A nanobody against the acidic face of a DUF2283 protein

A phenylalanine lies among glutamates on one face of the target, a DUF2283 domain-containing protein from Cyanobacteriota. The binder is a nanobody, and both chains are numbered sequentially, without an antibody numbering scheme. All structures and binding effects described here are computed, and none is measured.

Target: MKINYNSIEKTAYIELFSSEIIESEEVTSGIVYDFDAQEKIVGIELYHIEKLSIEELKSLYQVLETREEKQQLSDFLTSLIAVQAA

Starting nanobody: QVQLVESGGGLVQAGGSLRLSCAASRRDDSIRKMAWFRQAPGKEREFVAKIRLRYGIATYGDSVKGRFTISRDKGKNTVYLQMDSLKPEDTAVYYCAASRSPSSSNAPEVYDYWGQGTQVTVSS

The two are predicted to dock like this:
Amino acid sequence: MKINYNSIEKTAYIELFSSEIIESEEVTSGIVYDFDAQEKIVGIELYHIEKLSIEELKSLYQVLETREEKQQLSDFLTSLIAVQAA
Amino acid sequence: QVQLVESGGGLVQAGGSLRLSCAASRRDDSIRKMAWFRQAPGKEREFVAKIRLRYGIATYGDSVKGRFTISRDKGKNTVYLQMDSLKPEDTAVYYCAASRSPSSSNAPEVYDYWGQGTQVTVSS
Repeated sequence: MKINYNSIEKTAYIELFSSEIIESEEVTSGIVYDFDAQEKIVGIELYHIEKLSIEELKSLYQVLETREEKQQLSDFLTSLIAVQAA
Repeated sequence: QVQLVESGGGLVQAGGSLRLSCAASRRDDSIRKMAWFRQAPGKEREFVAKIRLRYGIATYGDSVKGRFTISRDKGKNTVYLQMDSLKPEDTAVYYCAASRSPSSSNAPEVYDYWGQGTQVTVSS
């Protein structure tokens, strides 16, 4: 899982798999899921990250399948908070 | 053929809550999403909420966002609609629907199976 964060634009892209994107859906403001032909999530687009609630950020865990993916997401979210505190 | 059966409709005062259920007659792994629609007298059928069964990802119509919650039983084609802070404007027949389409569209035409509907009446 790769996470590309842009701290200036407040956007991120989380790449889960390199499969072709067939369909995308913005499920709430600031969260877009990218699906392949088997409805597998291959990427997650985040924008206006500073406006996402705790509940919205927690919803991202529901689409992660492995402990590694969940830990990487947790590390990312923790790093966002740590930058705020510095 | 999959048959959808709604339950849980009724009469409730404004500000109250109801929980709708929709059970599929059998598990069908080709169903990709399930949804709730509603139709009030003299109006077109309106999208309320959908859930993608693979991940449980929910999407809501603007008029119900923040008040309604769609959920599912993992491993079953059964969905629920928790309706909180109900308003008289929520009065309608609520329909459960299921789709085999990968489309993200919320149009009724994307849905292959429909329940008979359950009446929800919200009194002021």

The phenylalanine is the target's F35, on a strand. The site also includes E23 and E25 on another strand, E39, K40 and E65 in loops, and Q62 and V63 in a helix. The nanobody meets it mainly through CDR2, whose K50 and R52 form salt bridges with E25. Each mutant is made from the best design so far, the incumbent, and compared with it.

The first mutant carries R54→W and Y55→G in CDR2. R54 forms a salt bridge with the target's E65, hydrogen-bonds to the Q38 backbone and lies against K40, while Y55 rests on K40, I41 and V63 and hydrogen-bonds to the I41 backbone. The mutant comes out far behind in the prediction, with no reliable binding pose. Losing the tyrosine ring plausibly empties a hydrophobic contact, though tryptophan may share the blame.

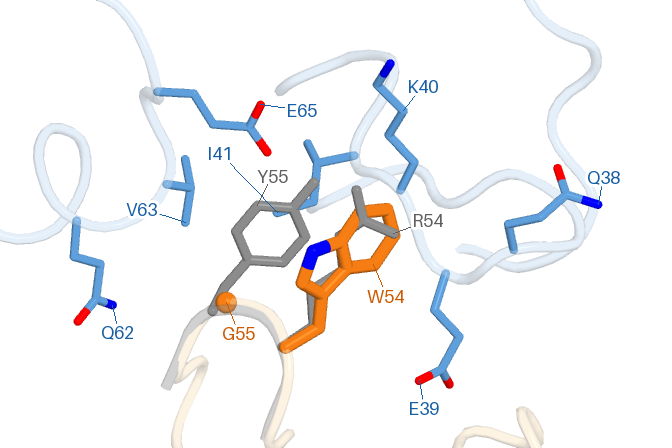
R54→W and Y55→G laid onto the incumbent's pose near K40, I41, V63 and E65, with old side chains gray, new ones orange and target residues blue. The close-ups each come from a single predicted structure, whose polar contacts are dashed; the text counts only contacts that most of the models share.

Next come G56→Y in CDR2 and S104→P in CDR3. G56 grazes the target's Q62, and S104 hydrogen-bonds to E23 through both side chain and backbone. The prediction puts this pair behind and yields no trustworthy pose. Proline has neither a hydroxyl nor a backbone NH to offer E23, and tyrosine may crowd the space glycine leaves.

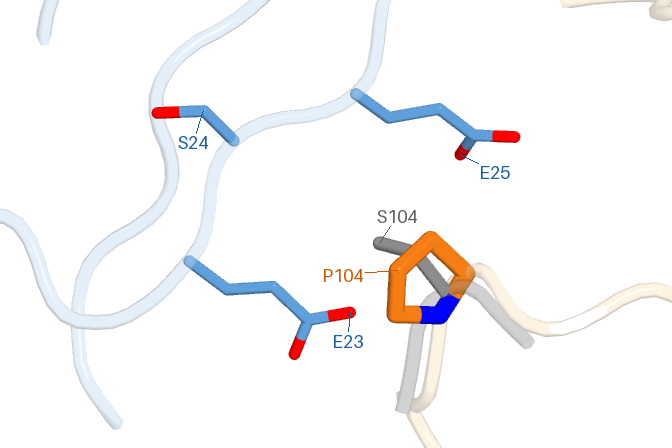
S104→P beside the target's E23, S24 and E25.

R32→V in CDR1 is combined with R100→L in CDR3. R32 leans on the target's E39, whereas R100 has no lasting contact. This mutant comes out ahead in the prediction and becomes the incumbent. V32 still touches E39 and L100 stays off the target; the binder's P102 gains contact with I22, and its T59 loses a hydrogen bond to E25. These shifts do not clearly explain the gain, but the two arginines seem dispensable despite the acidic surface.

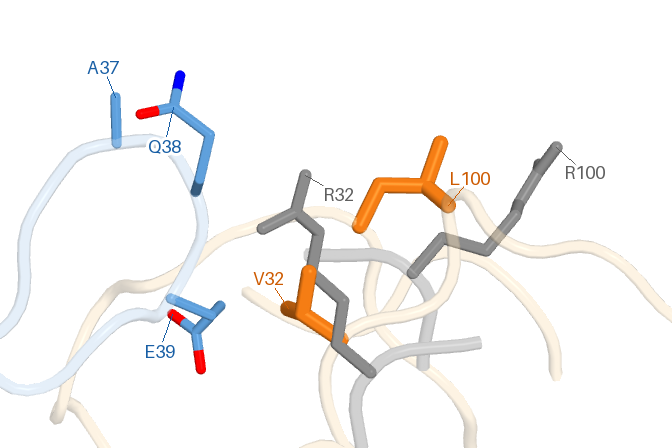
R32→V and R100→L, with the target's A37, Q38 and E39.

Another mutant joins R54→K, S103→R and S104→N. R54 now bonds to the target's Q38 backbone and lies close to the like-charged K40; S103 brushes E23, and S104 hydrogen-bonds to E23 and the S24 backbone. In the prediction it falls far behind, and no convincing complex forms. Lysine would keep the repulsion from K40, and asparagine may not reproduce the serine's short-reach bonds.

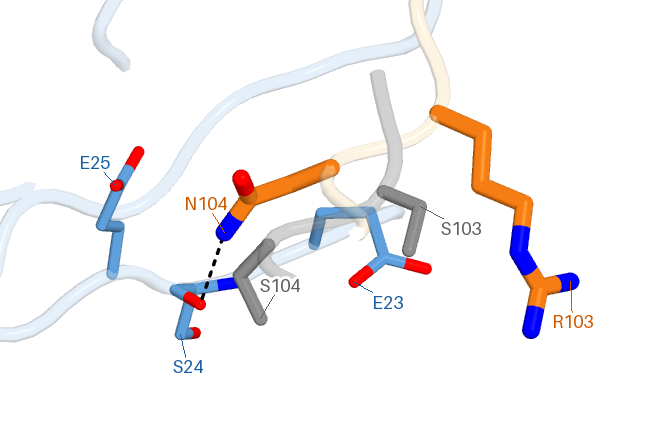
S104→N and S103→R near the target's E23, S24 and E25.

P102→K and S104→R alter a proline that touches the target's I22 and the serine bonded to E23 and S24. The result is far behind in the prediction, without a dependable pose. Positive charge might seem suited to the nearby glutamates, but these long side chains probably fit poorly where the loop approaches the strand.

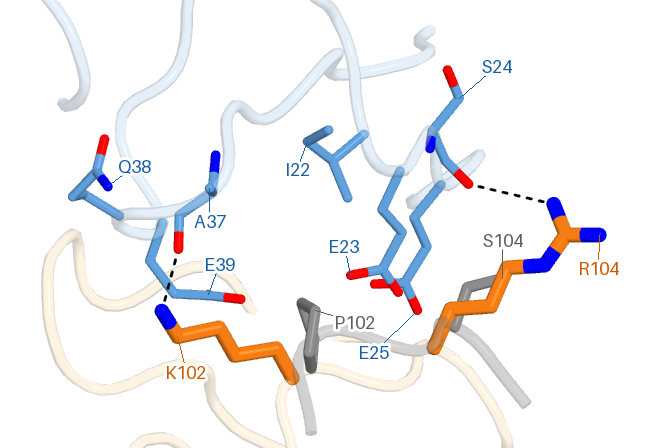
S104→R and P102→K near the target's I22, E23, E25 and E39.

S103→K alone replaces a serine at the fringe of the target's E23. The prediction leaves it about level with the incumbent, which stays. The lysine also just skims E23, and the binder's P102 loses touch with I22. With no salt bridge formed, the added charge apparently earns little.

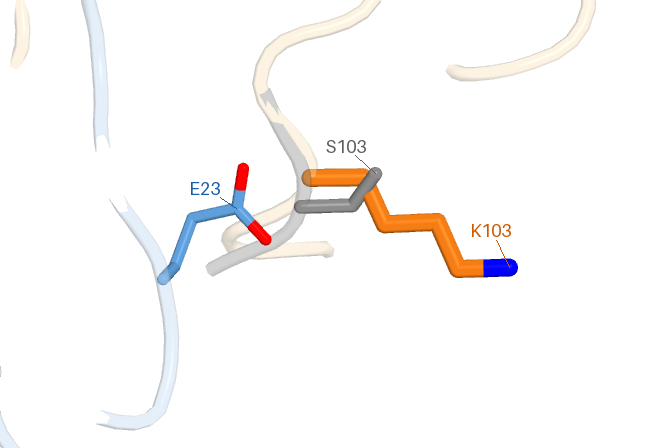
S103→K beside the target's E23.

P102→L, S103→T and S104→N together change the stretch of CDR3 that meets the target's I22, E23 and S24. This mutant lands far behind in the prediction and cannot be placed with confidence. Asparagine at 104 is again a suspect, although its effect is not separated from the others.

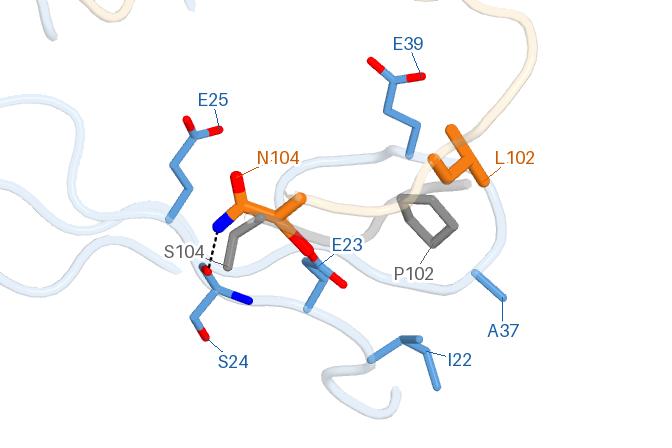
S104→N and P102→L near the target's I22, E23, S24 and E25.

Back in CDR2, the replacements are R52→Y and R54→Y. R52 forms salt bridges with the target's E25 and E39 and lies on F35; R54 contacts Q38, E39 and K40. The pair comes out ahead in the prediction and is carried forward. Y52 hydrogen-bonds to E25 and rests against E25 and F35, while Y54 bonds to and lies against E65. The binder's Y55 also reaches F35. Tyrosine probably suits this mixed surface by pairing a ring with a donor for carboxylates, and the like charge beside K40 is gone. The credit belongs to the pair.

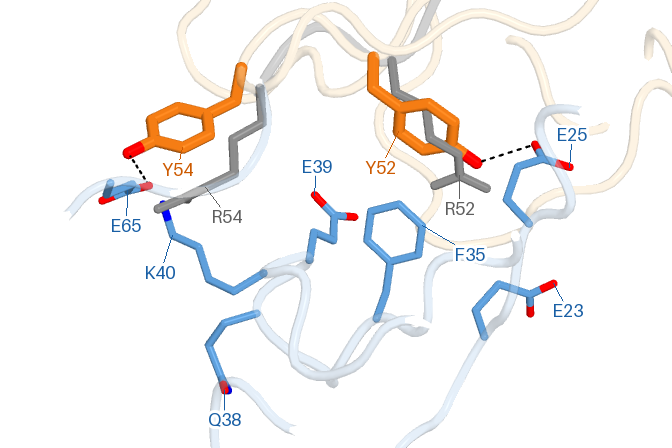
R52→Y and R54→Y among the target's E25, F35, E39, K40 and E65.

Y52→R is then tried with S101→V. Y52 engages the target's E25 and F35, and S101 only brushes E39. Here the prediction places the mutant behind. R52 makes salt bridges with E23, E25 and E39 and still touches F35, while V101 remains peripheral. Those bridges may not repay the cost of stripping water from charged groups, though valine could also affect the loop.

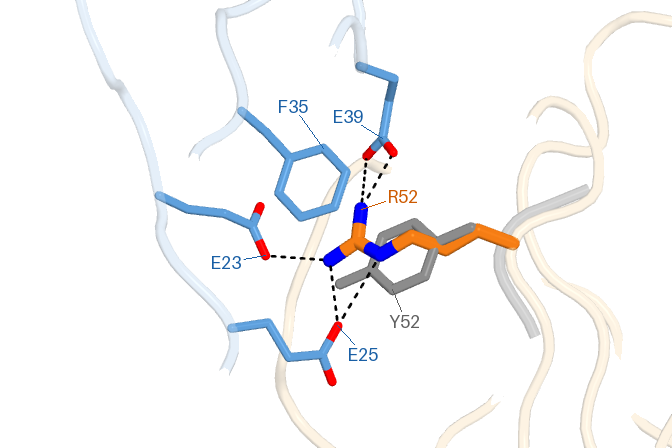
Y52→R with the target's E23, E25, F35 and E39.

Y55→A and S104→N replace the ring lying on the target's F35, K40, I41 and V63, and the serine bonded to E23 and S24. They come out far behind in the prediction, leaving no credible pose. Alanine cannot span the tyrosine's patch, so both ends of the interface are probably disturbed.

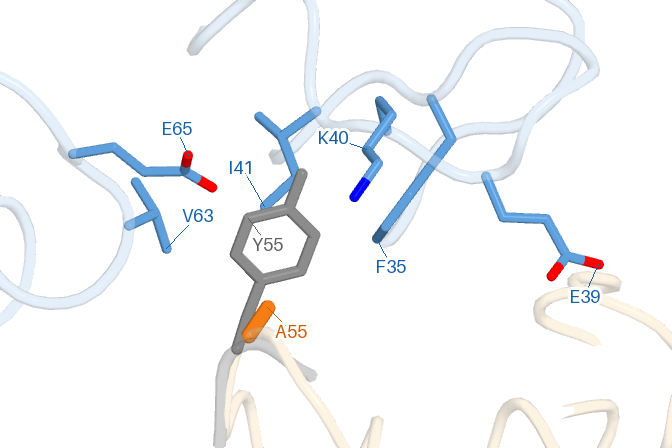
Y55→A laid onto the incumbent's pose near the target's F35, K40, I41 and V63.

S104→T is a single replacement of that same serine, the partner of the target's E23 and S24. It comes out ahead in the prediction, giving a new incumbent. T104 keeps the side-chain bond to E23 and the bond to the S24 backbone, and adds contact with E25, although its own backbone bond to E23 lapses and the binder's Y55 leaves F35. Threonine likely preserves the hydroxyl's reach while its methyl fills a little more space.

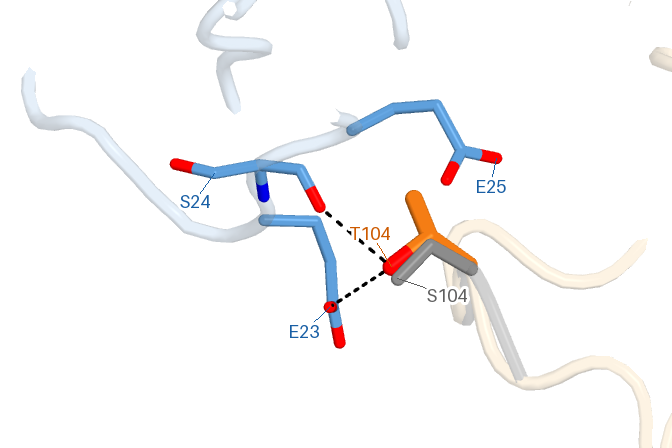
S104→T against the target's E23, S24 and E25.

The following mutant has Y52→R, P102→R and T104→S. Y52 meets the target's E25 and F35, P102 now touches E39, and T104 lies along E23 to E25. The prediction sets it far behind. R52 bridges to E25 and E39, R102 bridges to E39 and bonds to the A37 backbone, and S104 holds E23 but not S24. The binder's G56 loses a backbone bond to Q62. Extra salt bridges seemingly fail to make up for the lost ring and methyl.

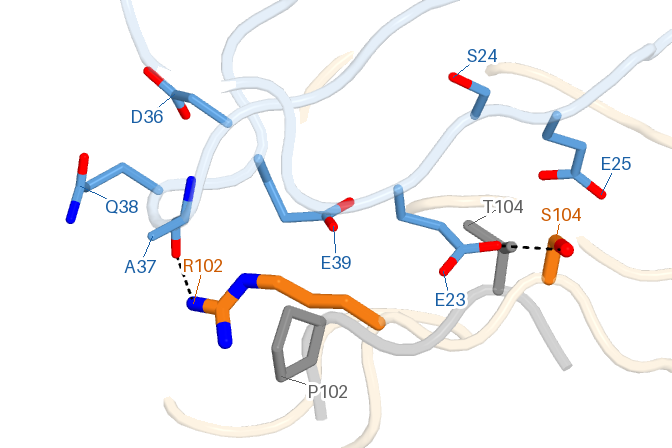
T104→S and P102→R near the target's E23, S24, E25, A37 and E39.

Y52→R and Y54→K exchange the tyrosines that hydrogen-bond to the target's E25 and E65. With no reliable pose, the mutant ends far behind in the prediction. Both rings are lost and a positive charge returns near K40, which may together account for it.

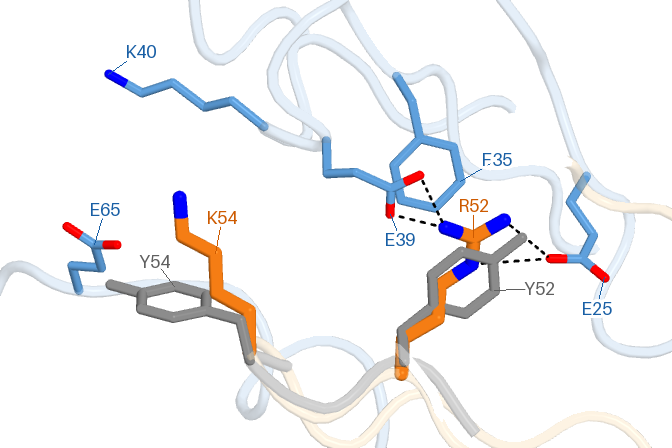
Y52→R and Y54→K among the target's E25, F35, E39, K40 and E65.

In CDR3, P102→I accompanies S103→K and P108→V. P102 touches the target's E39, S103 grazes E23, and P108 has no steady partner. This combination comes out ahead in the prediction, and all three replacements are kept. I102 nestles against I22, E23, F35 and E39, while K103 and V108 add no contacts. The binder's Y55 regains F35, and T104 forms a backbone bond to E23. Isoleucine filling a partly hydrophobic space is the likeliest cause, but it is not tested alone.

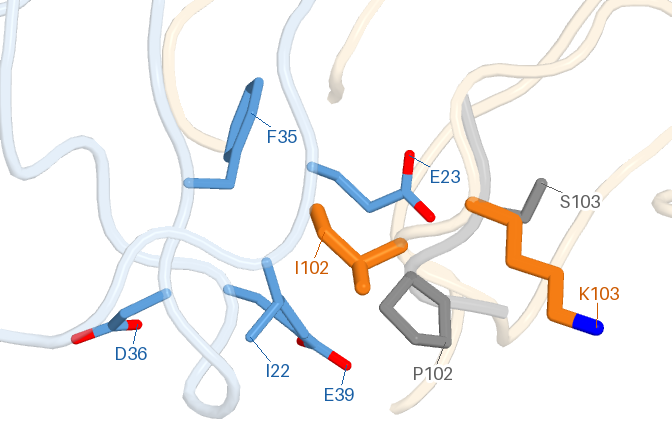
P102→I and S103→K near the target's I22, E23, F35 and E39.

Y52→H and T104→S shrink the ring on the target's E25 and F35 and the side chain along E23 to E25. The mutant finishes far behind in the prediction. H52 touches F35 but loses E25, whereas S104 keeps its hydrogen bonds; the binder's V32, G56 and T59 also lose contacts. Histidine is probably too short to stand in for the tyrosine hydroxyl, compounding the loss of threonine's methyl.

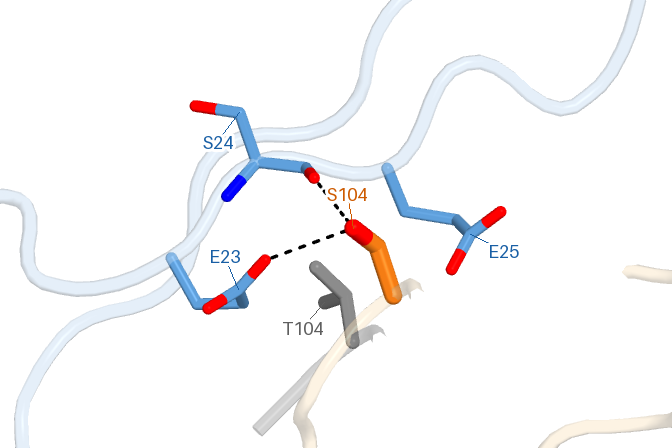
T104→S beside the target's E23, S24 and E25.

I102→Y replaces the isoleucine set among the target's I22, E23, F35 and E39. It comes out behind in the prediction. Y102 keeps F35 and E39 but loses I22 and E23, and the binder's T104 and G56 lose backbone bonds to E23 and Q62. The larger ring probably fits less snugly and displaces the loop.

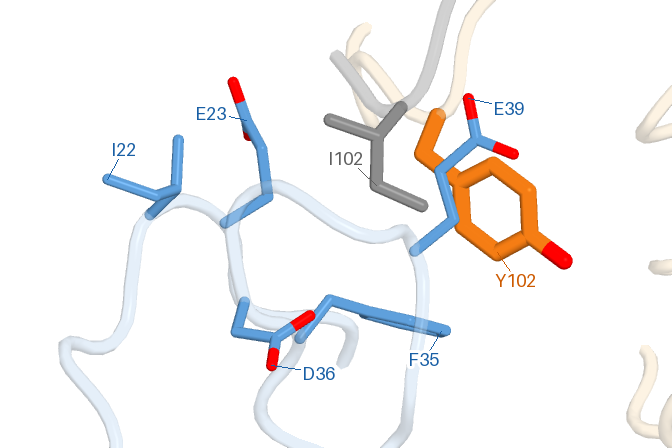
I102→Y among the target's I22, E23, F35 and E39.

The best design therefore carries R32→V, R52→Y, R54→Y, R100→L, P102→I, S103→K, S104→T and P108→V. It comes out far ahead of the start in the prediction, with a confidently modelled interface.

Final nanobody: QVQLVESGGGLVQAGGSLRLSCAASRRDDSIVKMAWFRQAPGKEREFVAKIYLYYGIATYGDSVKGRFTISRDKGKNTVYLQMDSLKPEDTAVYYCAASLSIKTSNAVEVYDYWGQGTQVTVSS

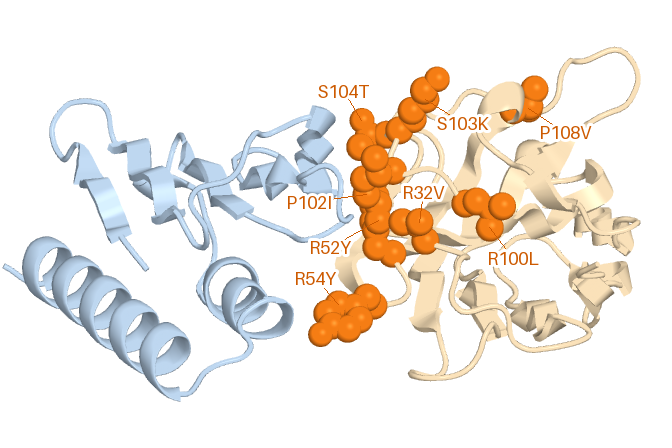
The final complex, with the target pale blue, the binder pale orange and side chains that differ from the start as orange spheres.

For this target, the predictions favor close packing and neutral hydrogen-bond donors. In the binder's CDR2, they favor tyrosine at 52 to span E25 and F35, together with tyrosine at 54 to meet E65. Y55 covers F35, K40, I41 and V63, supported by G56 at Q62 and I57 on V27 and Y33, while K50 keeps its untested salt bridge to E25. In CDR3, they favor a branched aliphatic residue at 102, between I22 and F35, and a small hydroxyl side chain at 104, preferably threonine, for E23 and S24. Position 103 tolerates serine or lysine.

They disfavor tyrosine at 102 and, on evidence from combined replacements only, a small residue at 55, histidine at 52, lysine at 54, and proline, asparagine or arginine at 104. Although the site is rich in glutamate, adding positive charge for its own sake brings no predicted gain.